# Editing a nanobody against a DUF2470 protein

The target, a DUF2470 domain-containing protein from Gemmatimonadota: MTTETTSALAPADVLAATRDFFLGDDRMVDAWVDTESDTHIAFCTFRGNLSVAAFPDPAGPDGTRIRVTTLREEGIVPRLLAYLALAHARPSNVGP

The starting nanobody: QVQLQESGGGLVQPGGSLRLSCAASGRTDGIILMSWFRQAPGKEREFVATAFVVFDMEFYADSVQGRFTVSRDNAKNTVYLQMNSLKPEDTAVYYCAIDKPEDDGYFYYYWGQGTQVTVSS

This is the structural model for those sequences.
Amino acid sequence: MTTETTSALAPADVLAATRDFFLGDDRMVDAWVDTESDTHIAFCTFRGNLSVAAFPDPAGPDGTRIRVTTLREEGIVPRLLAYLALAHARPSNVGP
Amino acid sequence: QVQLQESGGGLVQPGGSLRLSCAASGRTDGIILMSWFRQAPGKEREFVATAFVVFDMEFYADSVQGRFTVSRDNAKNTVYLQMNSLKPEDTAVYYCAIDKPEDDGYFYYYWGQGTQVTVSS
Repeated sequence: MTTETTSALAPADVLAATRDFFLGDDRMVDAWVDTESDTHIAFCTFRGNLSVAAFPDPAGPDGTRIRVTTLREEGIVPRLLAYLALAHARPSNVGP
Repeated sequence: QVQLQESGGGLVQPGGSLRLSCAASGRTDGIILMSWFRQAPGKEREFVATAFVVFDMEFYADSVQGRFTVSRDNAKNTVYLQMNSLKPEDTAVYYCAIDKPEDDGYFYYYWGQGTQVTVSS
């Protein structure tokens, strides 16, 4: 599965929040980093994998295009997207 | 506590359509996602579709993309799943789920009892 969305977070902040979603102390997802760069982070899970790429969005000022690709972790994707959206807007700490 | 009531399941022929409904009641404040999952006999529960509560966005598993449509009635805390072009492989118990982050920072799913969908001649 591959899906795309946009974010008001800068690309680096999208990747940092993604890392926090999977590796933060208050998340219940067993995952570990496979590869990482300035534009993506990829995780292995017990069941499969998930990767997030974040790029400047050339179409407008809201800033960032996000691409999520997964093998067998489709159910995690909407939770991740909600976490990323809330990380921008939430007045209290959502993750670490 | 949150209670979820699914309805709309049944028996349908291949190529047919069904519309599932799920109404959330009780402590419904803070819901961020309303989702559908399904489980066929002998298989793991799998993701089907999600409607985001906080913004106008829907998300679908690859297996149902273009055939199923998820929607919400915000006033009723109700999520719907319109299932078109149904196939025998869509046969499963369909579960409604809502997702709330709690003060401890964990995401929690709250699940309905499920409704049976059977696609067969």

The nanobody sits on a helical stretch of the target, Glu74 to Leu86, and reaches the N-terminal strand at Met1 and Thr3. Numbering is sequential along each chain, with no antibody scheme. All structures and binding changes here come from computer prediction, and none from experiment. Each mutant is compared with the parent sequence, the best design so far.

## The loops over the helical face

Q: What happens with L33I in CDR1 and Y109D in CDR3?

A: The mutant ranks lower. Ile33 keeps the target's Pro78 and Arg79 but loses Ala82. Asp109 only grazes Arg79, where tyrosine packed, so the complementary charge yields no salt bridge. The binder's Asp62 also loses its backbone hydrogen bond to the target's Glu74.

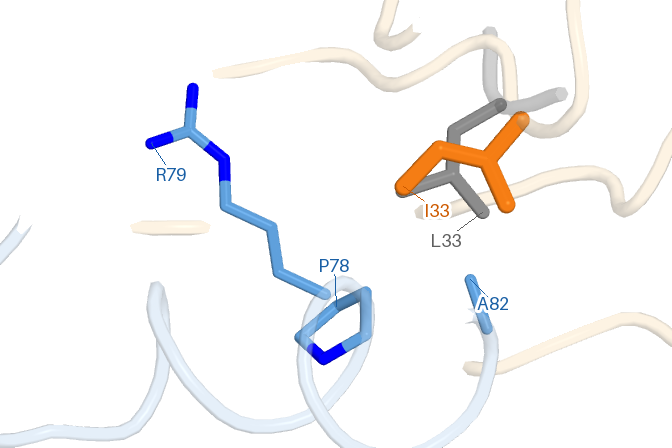
L33I beside Pro78, Arg79 and Ala82, with the old side chain gray, the new one orange and target residues blue. Throughout, dashed lines are the polar contacts of just the one model drawn; only those that persist from model to model count as bonds in the text.

Q: How do Y106N and Y109W, both in CDR3, fare?

A: They are predicted to diminish binding. The original tyrosines rest on the target's Asp26 and Arg79, respectively. The mutant has no reliable pose, leaving the cause open.

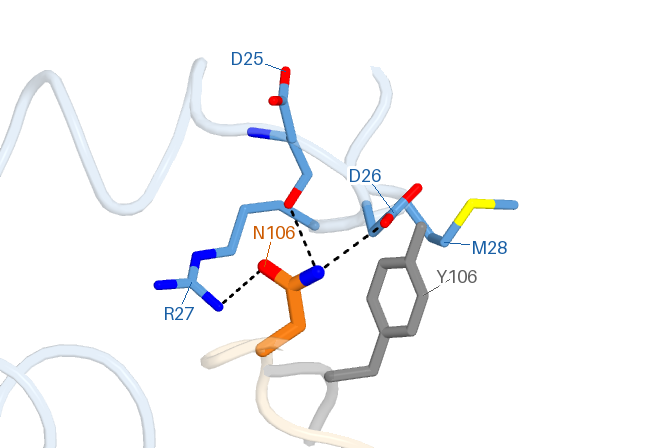
Y106N near target residues Asp25 to Met28.

Q: What about T50Y with F52Y in CDR2?

A: This pair ranks far lower. Both original residues lie against the target's Pro78, where larger side chains may not fit, though no trustworthy pose confirms this.

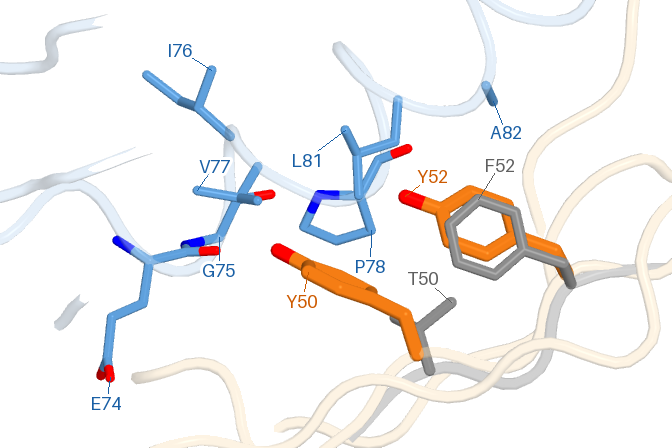
T50Y and F52Y laid onto the parent's pose, around the target's Pro78, Leu81 and Ala82.

Q: And I32P in CDR1 with T50D?

A: Predicted binding is greatly diminished, and the placement is uncertain. Ile32 originally touches the target's Leu86. Proline could distort CDR1, or aspartate could put an unpartnered charge against the target's Pro78.

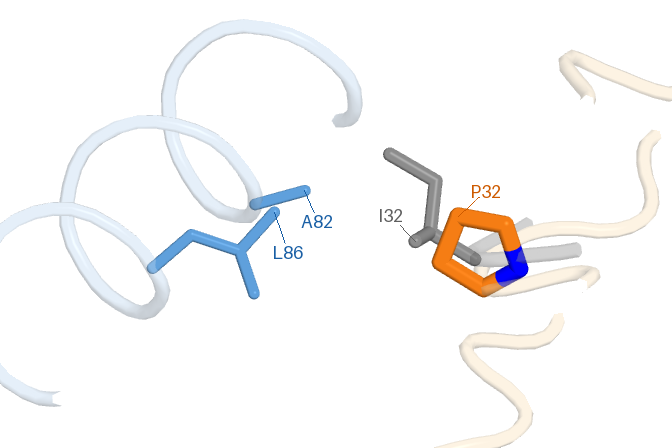
I32P laid onto the parent's pose, near the target's Ala82 and Leu86.

Q: What comes of I32L with F59E in CDR2?

A: The mutant ranks much lower, without a dependable pose. Phe59 spans the target's Met1, Thr3, Val77 and Pro78, a mostly nonpolar patch that probably suits glutamate poorly. Leu32 may contribute too.

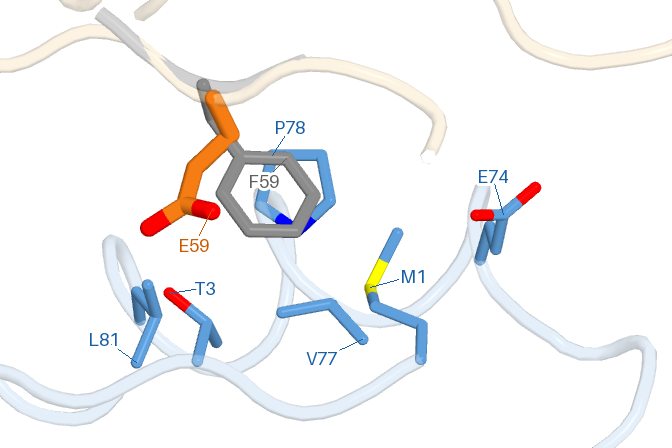
F59E laid onto the parent's pose, near the target's Met1, Thr3, Val77 and Pro78.

## The helix and its rim

Q: What does L33M do alone?

A: It ranks about level. Methionine still covers the target's Pro78 and Arg79, although both it and the binder's Phe52 let go of Ala82. Another long, nonpolar side chain apparently serves here.

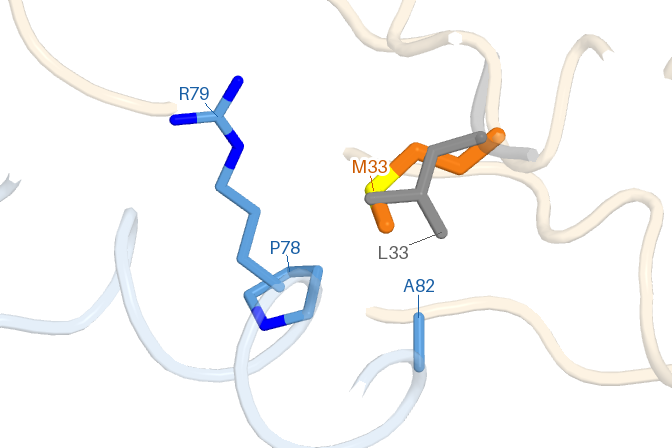
L33M beside the target's Pro78, Arg79 and Ala82.

Q: And F52Y alone?

A: It is predicted to diminish binding. Tyrosine keeps the target's Pro78 and Ala82 and adds a hydrogen bond to the Pro78 backbone, but loses Leu81. The polar bond seemingly does not repay the lost hydrophobic packing.

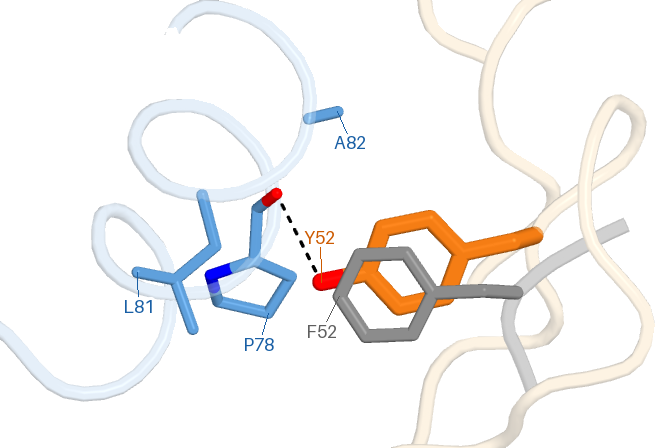
F52Y against the target's Pro78, Leu81 and Ala82.

Q: How does Y106S fare?

A: Predicted binding is essentially unchanged. Serine scarcely reaches the target's Asp26, where tyrosine packed, suggesting that this contact is worth little.

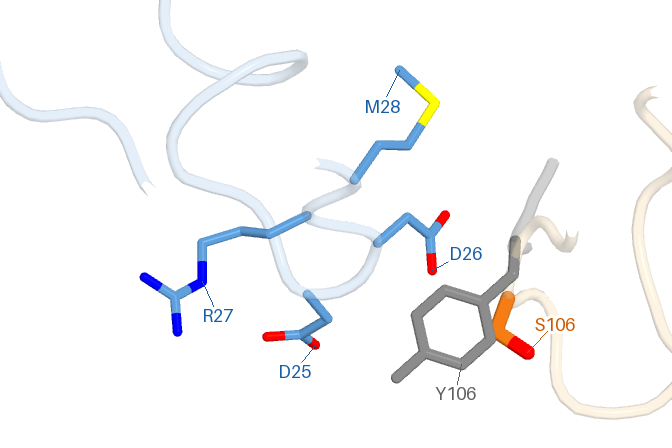
Y106S near target residues Asp25 to Met28.

Q: What about L33V with Y108F in CDR3?

A: The mutant ranks far lower and cannot be placed reliably. Valine may be too short to cover the helix as Leu33 does. Tyr108 only brushes the target's Arg79, but its hydroxyl could matter within the nanobody.

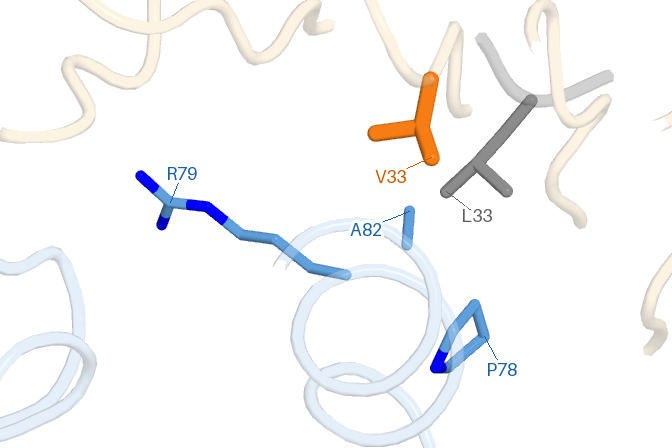
L33V beside the target's Pro78, Arg79 and Ala82.

## Along the helix from Arg79 to Leu86

Q: What happens with F52M and F107M, in CDR2 and CDR3?

A: They are predicted to boost binding, and this mutant becomes the parent sequence. Met52 retains the target's Pro78, Leu81 and Ala82. Met107 keeps Tyr83, trading a backbone hydrogen bond to Arg79 for packing on Ala82 and Leu86. The binder's Ile32 and Pro101 gain Ala82 and Leu86, respectively.

Flexible methionines may fit the helix better, though neither is tested alone. The gain comes even as the binder's Glu44 loses its salt bridge to Arg47, Asp62 its hydrogen bond to Glu74, and Phe47 its contact with Pro78.

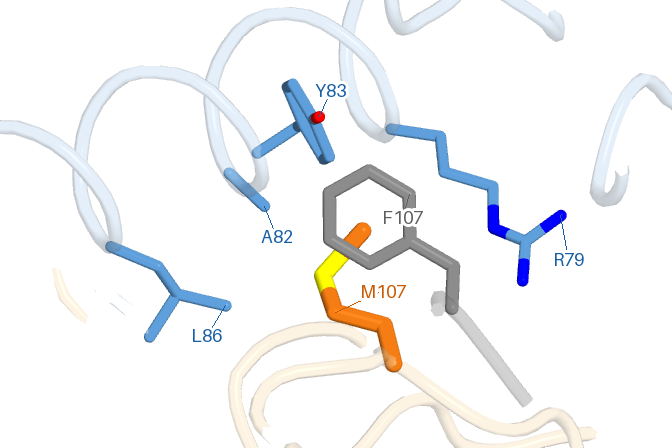
F107M near the target's Arg79, Ala82, Tyr83 and Leu86, with the old binder laid onto the new pose.

Q: What does D103V in CDR3 do?

A: The ranking hardly moves. Neither aspartate nor valine makes lasting contact with the target, which probably explains why.

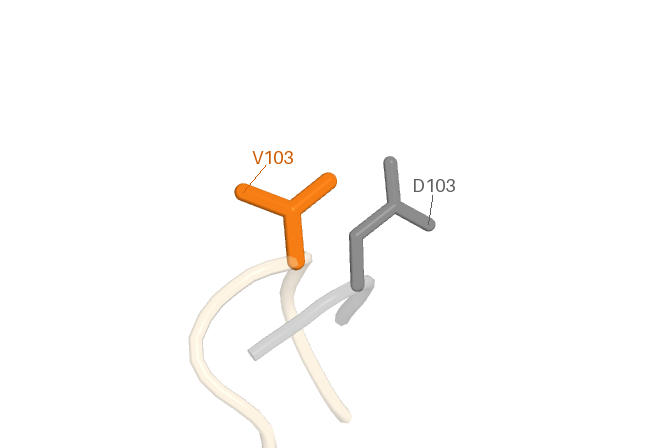
D103V, with no target residue close enough to draw.

Q: How about L33I with D99N in CDR3?

A: This pair ranks lower. Ile33 keeps all of leucine's partners this time, while neutral Asn99 loses the salt bridge to the target's Arg79. That is a likely cause, though the edits are not separated and the binder's Met107 also leaves Tyr83.

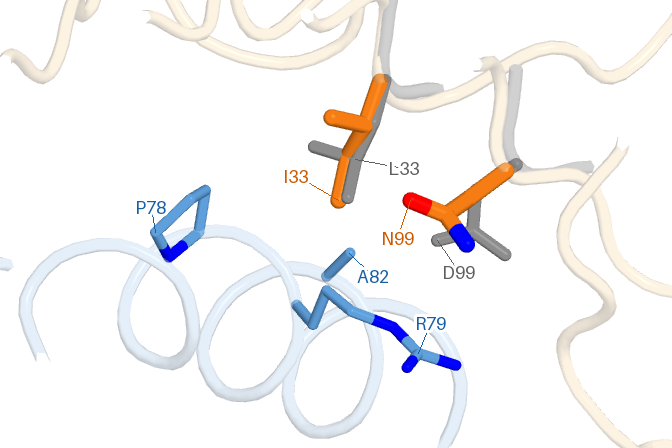
L33I and D99N around the target's Pro78, Arg79 and Ala82.

Q: And V54I in CDR2 with Y109R?

A: The mutant ranks higher and becomes the parent sequence. Ile54 just reaches the target's Ala82 and Ala85, where valine had no stable contact. Arg109 packs on the target's Arg79 as tyrosine did, despite their shared positive charge, and the binder's Met107 loses Tyr83. These contacts do not clearly explain the gain.

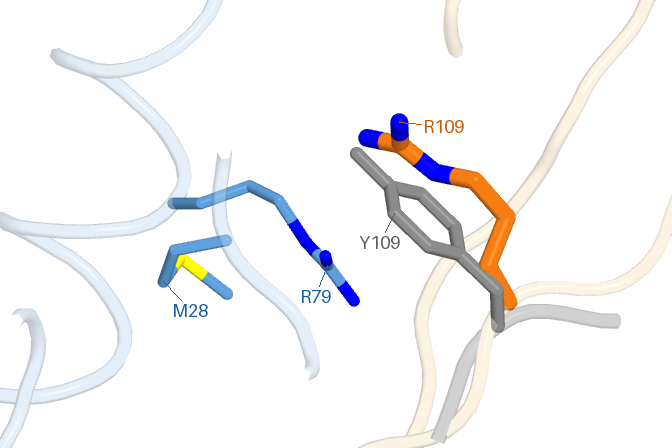
Y109R near the target's Met28 and Arg79.

## Where the strand meets the helix

Q: What comes of L33S with F59P?

A: They are predicted to diminish binding, and the pose shifts. Ser33 merely brushes the target's Pro78, and Pro59 grazes Met1, Thr3 and Leu81. The binder's Phe47 and Met57 gain the strand, while Met52 and Met107 lose helix contacts. Both new side chains seem too small to replace the old packing.

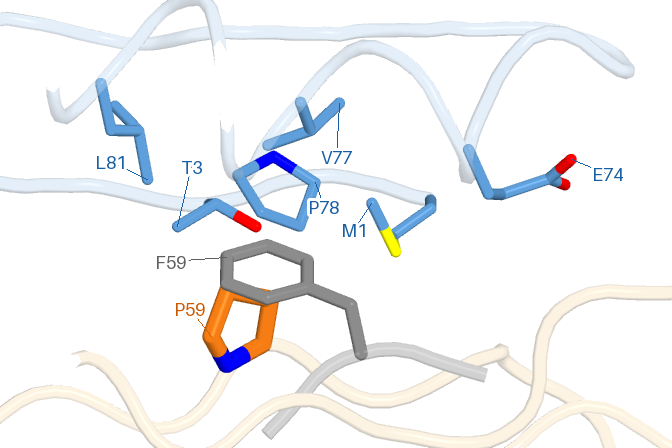
F59P near the target's Met1, Thr3, Val77, Pro78 and Leu81.

Q: What does F59L do alone?

A: It ranks far lower. Leucine keeps the target's Met1, Thr3 and Pro78 but misses Val77. The binder's Met107 and Arg109 lose helix contacts, and new contacts, including the restored Glu44 salt bridge, do not compensate. Being hydrophobic appears insufficient here without the ring's breadth.

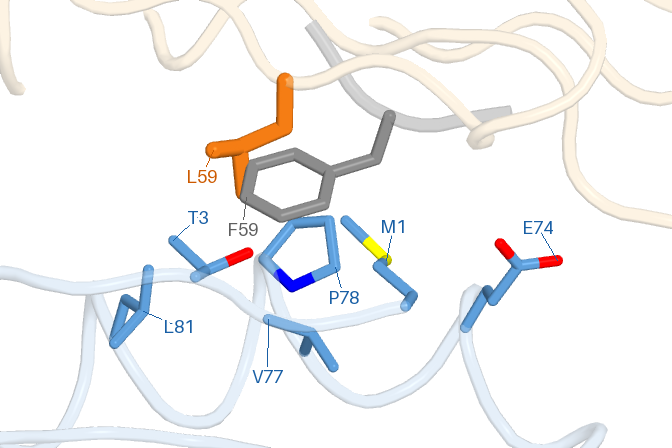
F59L near the target's Met1, Thr3, Val77 and Pro78.

Q: And F55L in CDR2?

A: It is predicted to boost binding and is carried forward. By now Phe55 touches the target's Leu81 and Ala85, and leucine keeps only Leu81. The binder's Met57 and Phe59 join it there, while Met107 leaves Ala82. The smaller side chain may let CDR2 close around Leu81.

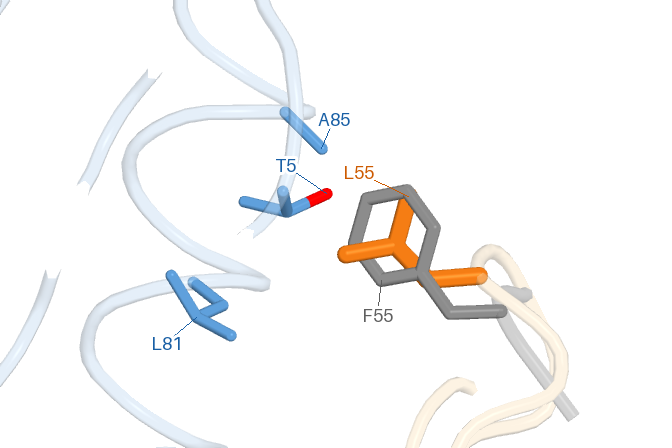
F55L near the target's Thr5, Leu81 and Ala85.

## What this target wants

The best design carries F52M, V54I, F55L, F107M and Y109R. It ranks far higher than the start, with a confidently predicted interface.

Its sequence: QVQLQESGGGLVQPGGSLRLSCAASGRTDGIILMSWFRQAPGKEREFVATAMVILDMEFYADSVQGRFTVSRDNAKNTVYLQMNSLKPEDTAVYYCAIDKPEDDGYMYRYWGQGTQVTVSS

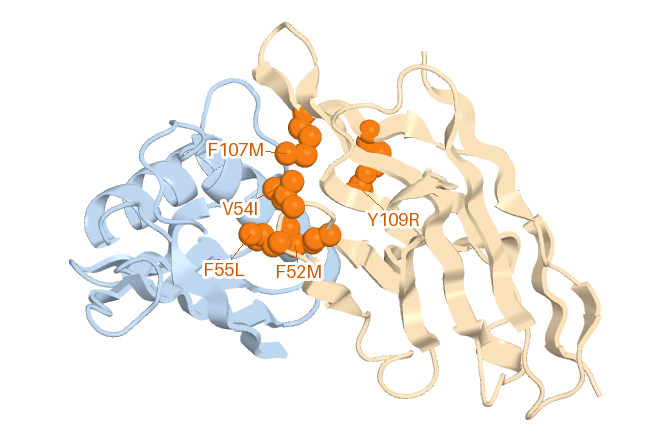
The final complex, target pale blue and binder pale orange, with changed side chains as orange spheres.

The predictions favor nonpolar packing over the target's Pro78, Leu81 and Ala82. On the binder, that means phenylalanine at 59 to span strand and helix, leucine or methionine at 33, methionine or phenylalanine at 52, and leucine at 55. Thr50 beside the target's Pro78 and Asp99 opposite its Arg79 look worth keeping, though both were changed only in pairs.

Ile54, Met107 and Arg109 also arrived in pairs, so their individual value is unknown, and Met107 makes no steady contact in the final model. Binder positions 103 and 106 appear tolerant. The predictions argue against replacing the ring at 59 or putting tyrosine at 52 and, less certainly, against short side chains at 33 and bulk or charge at 50.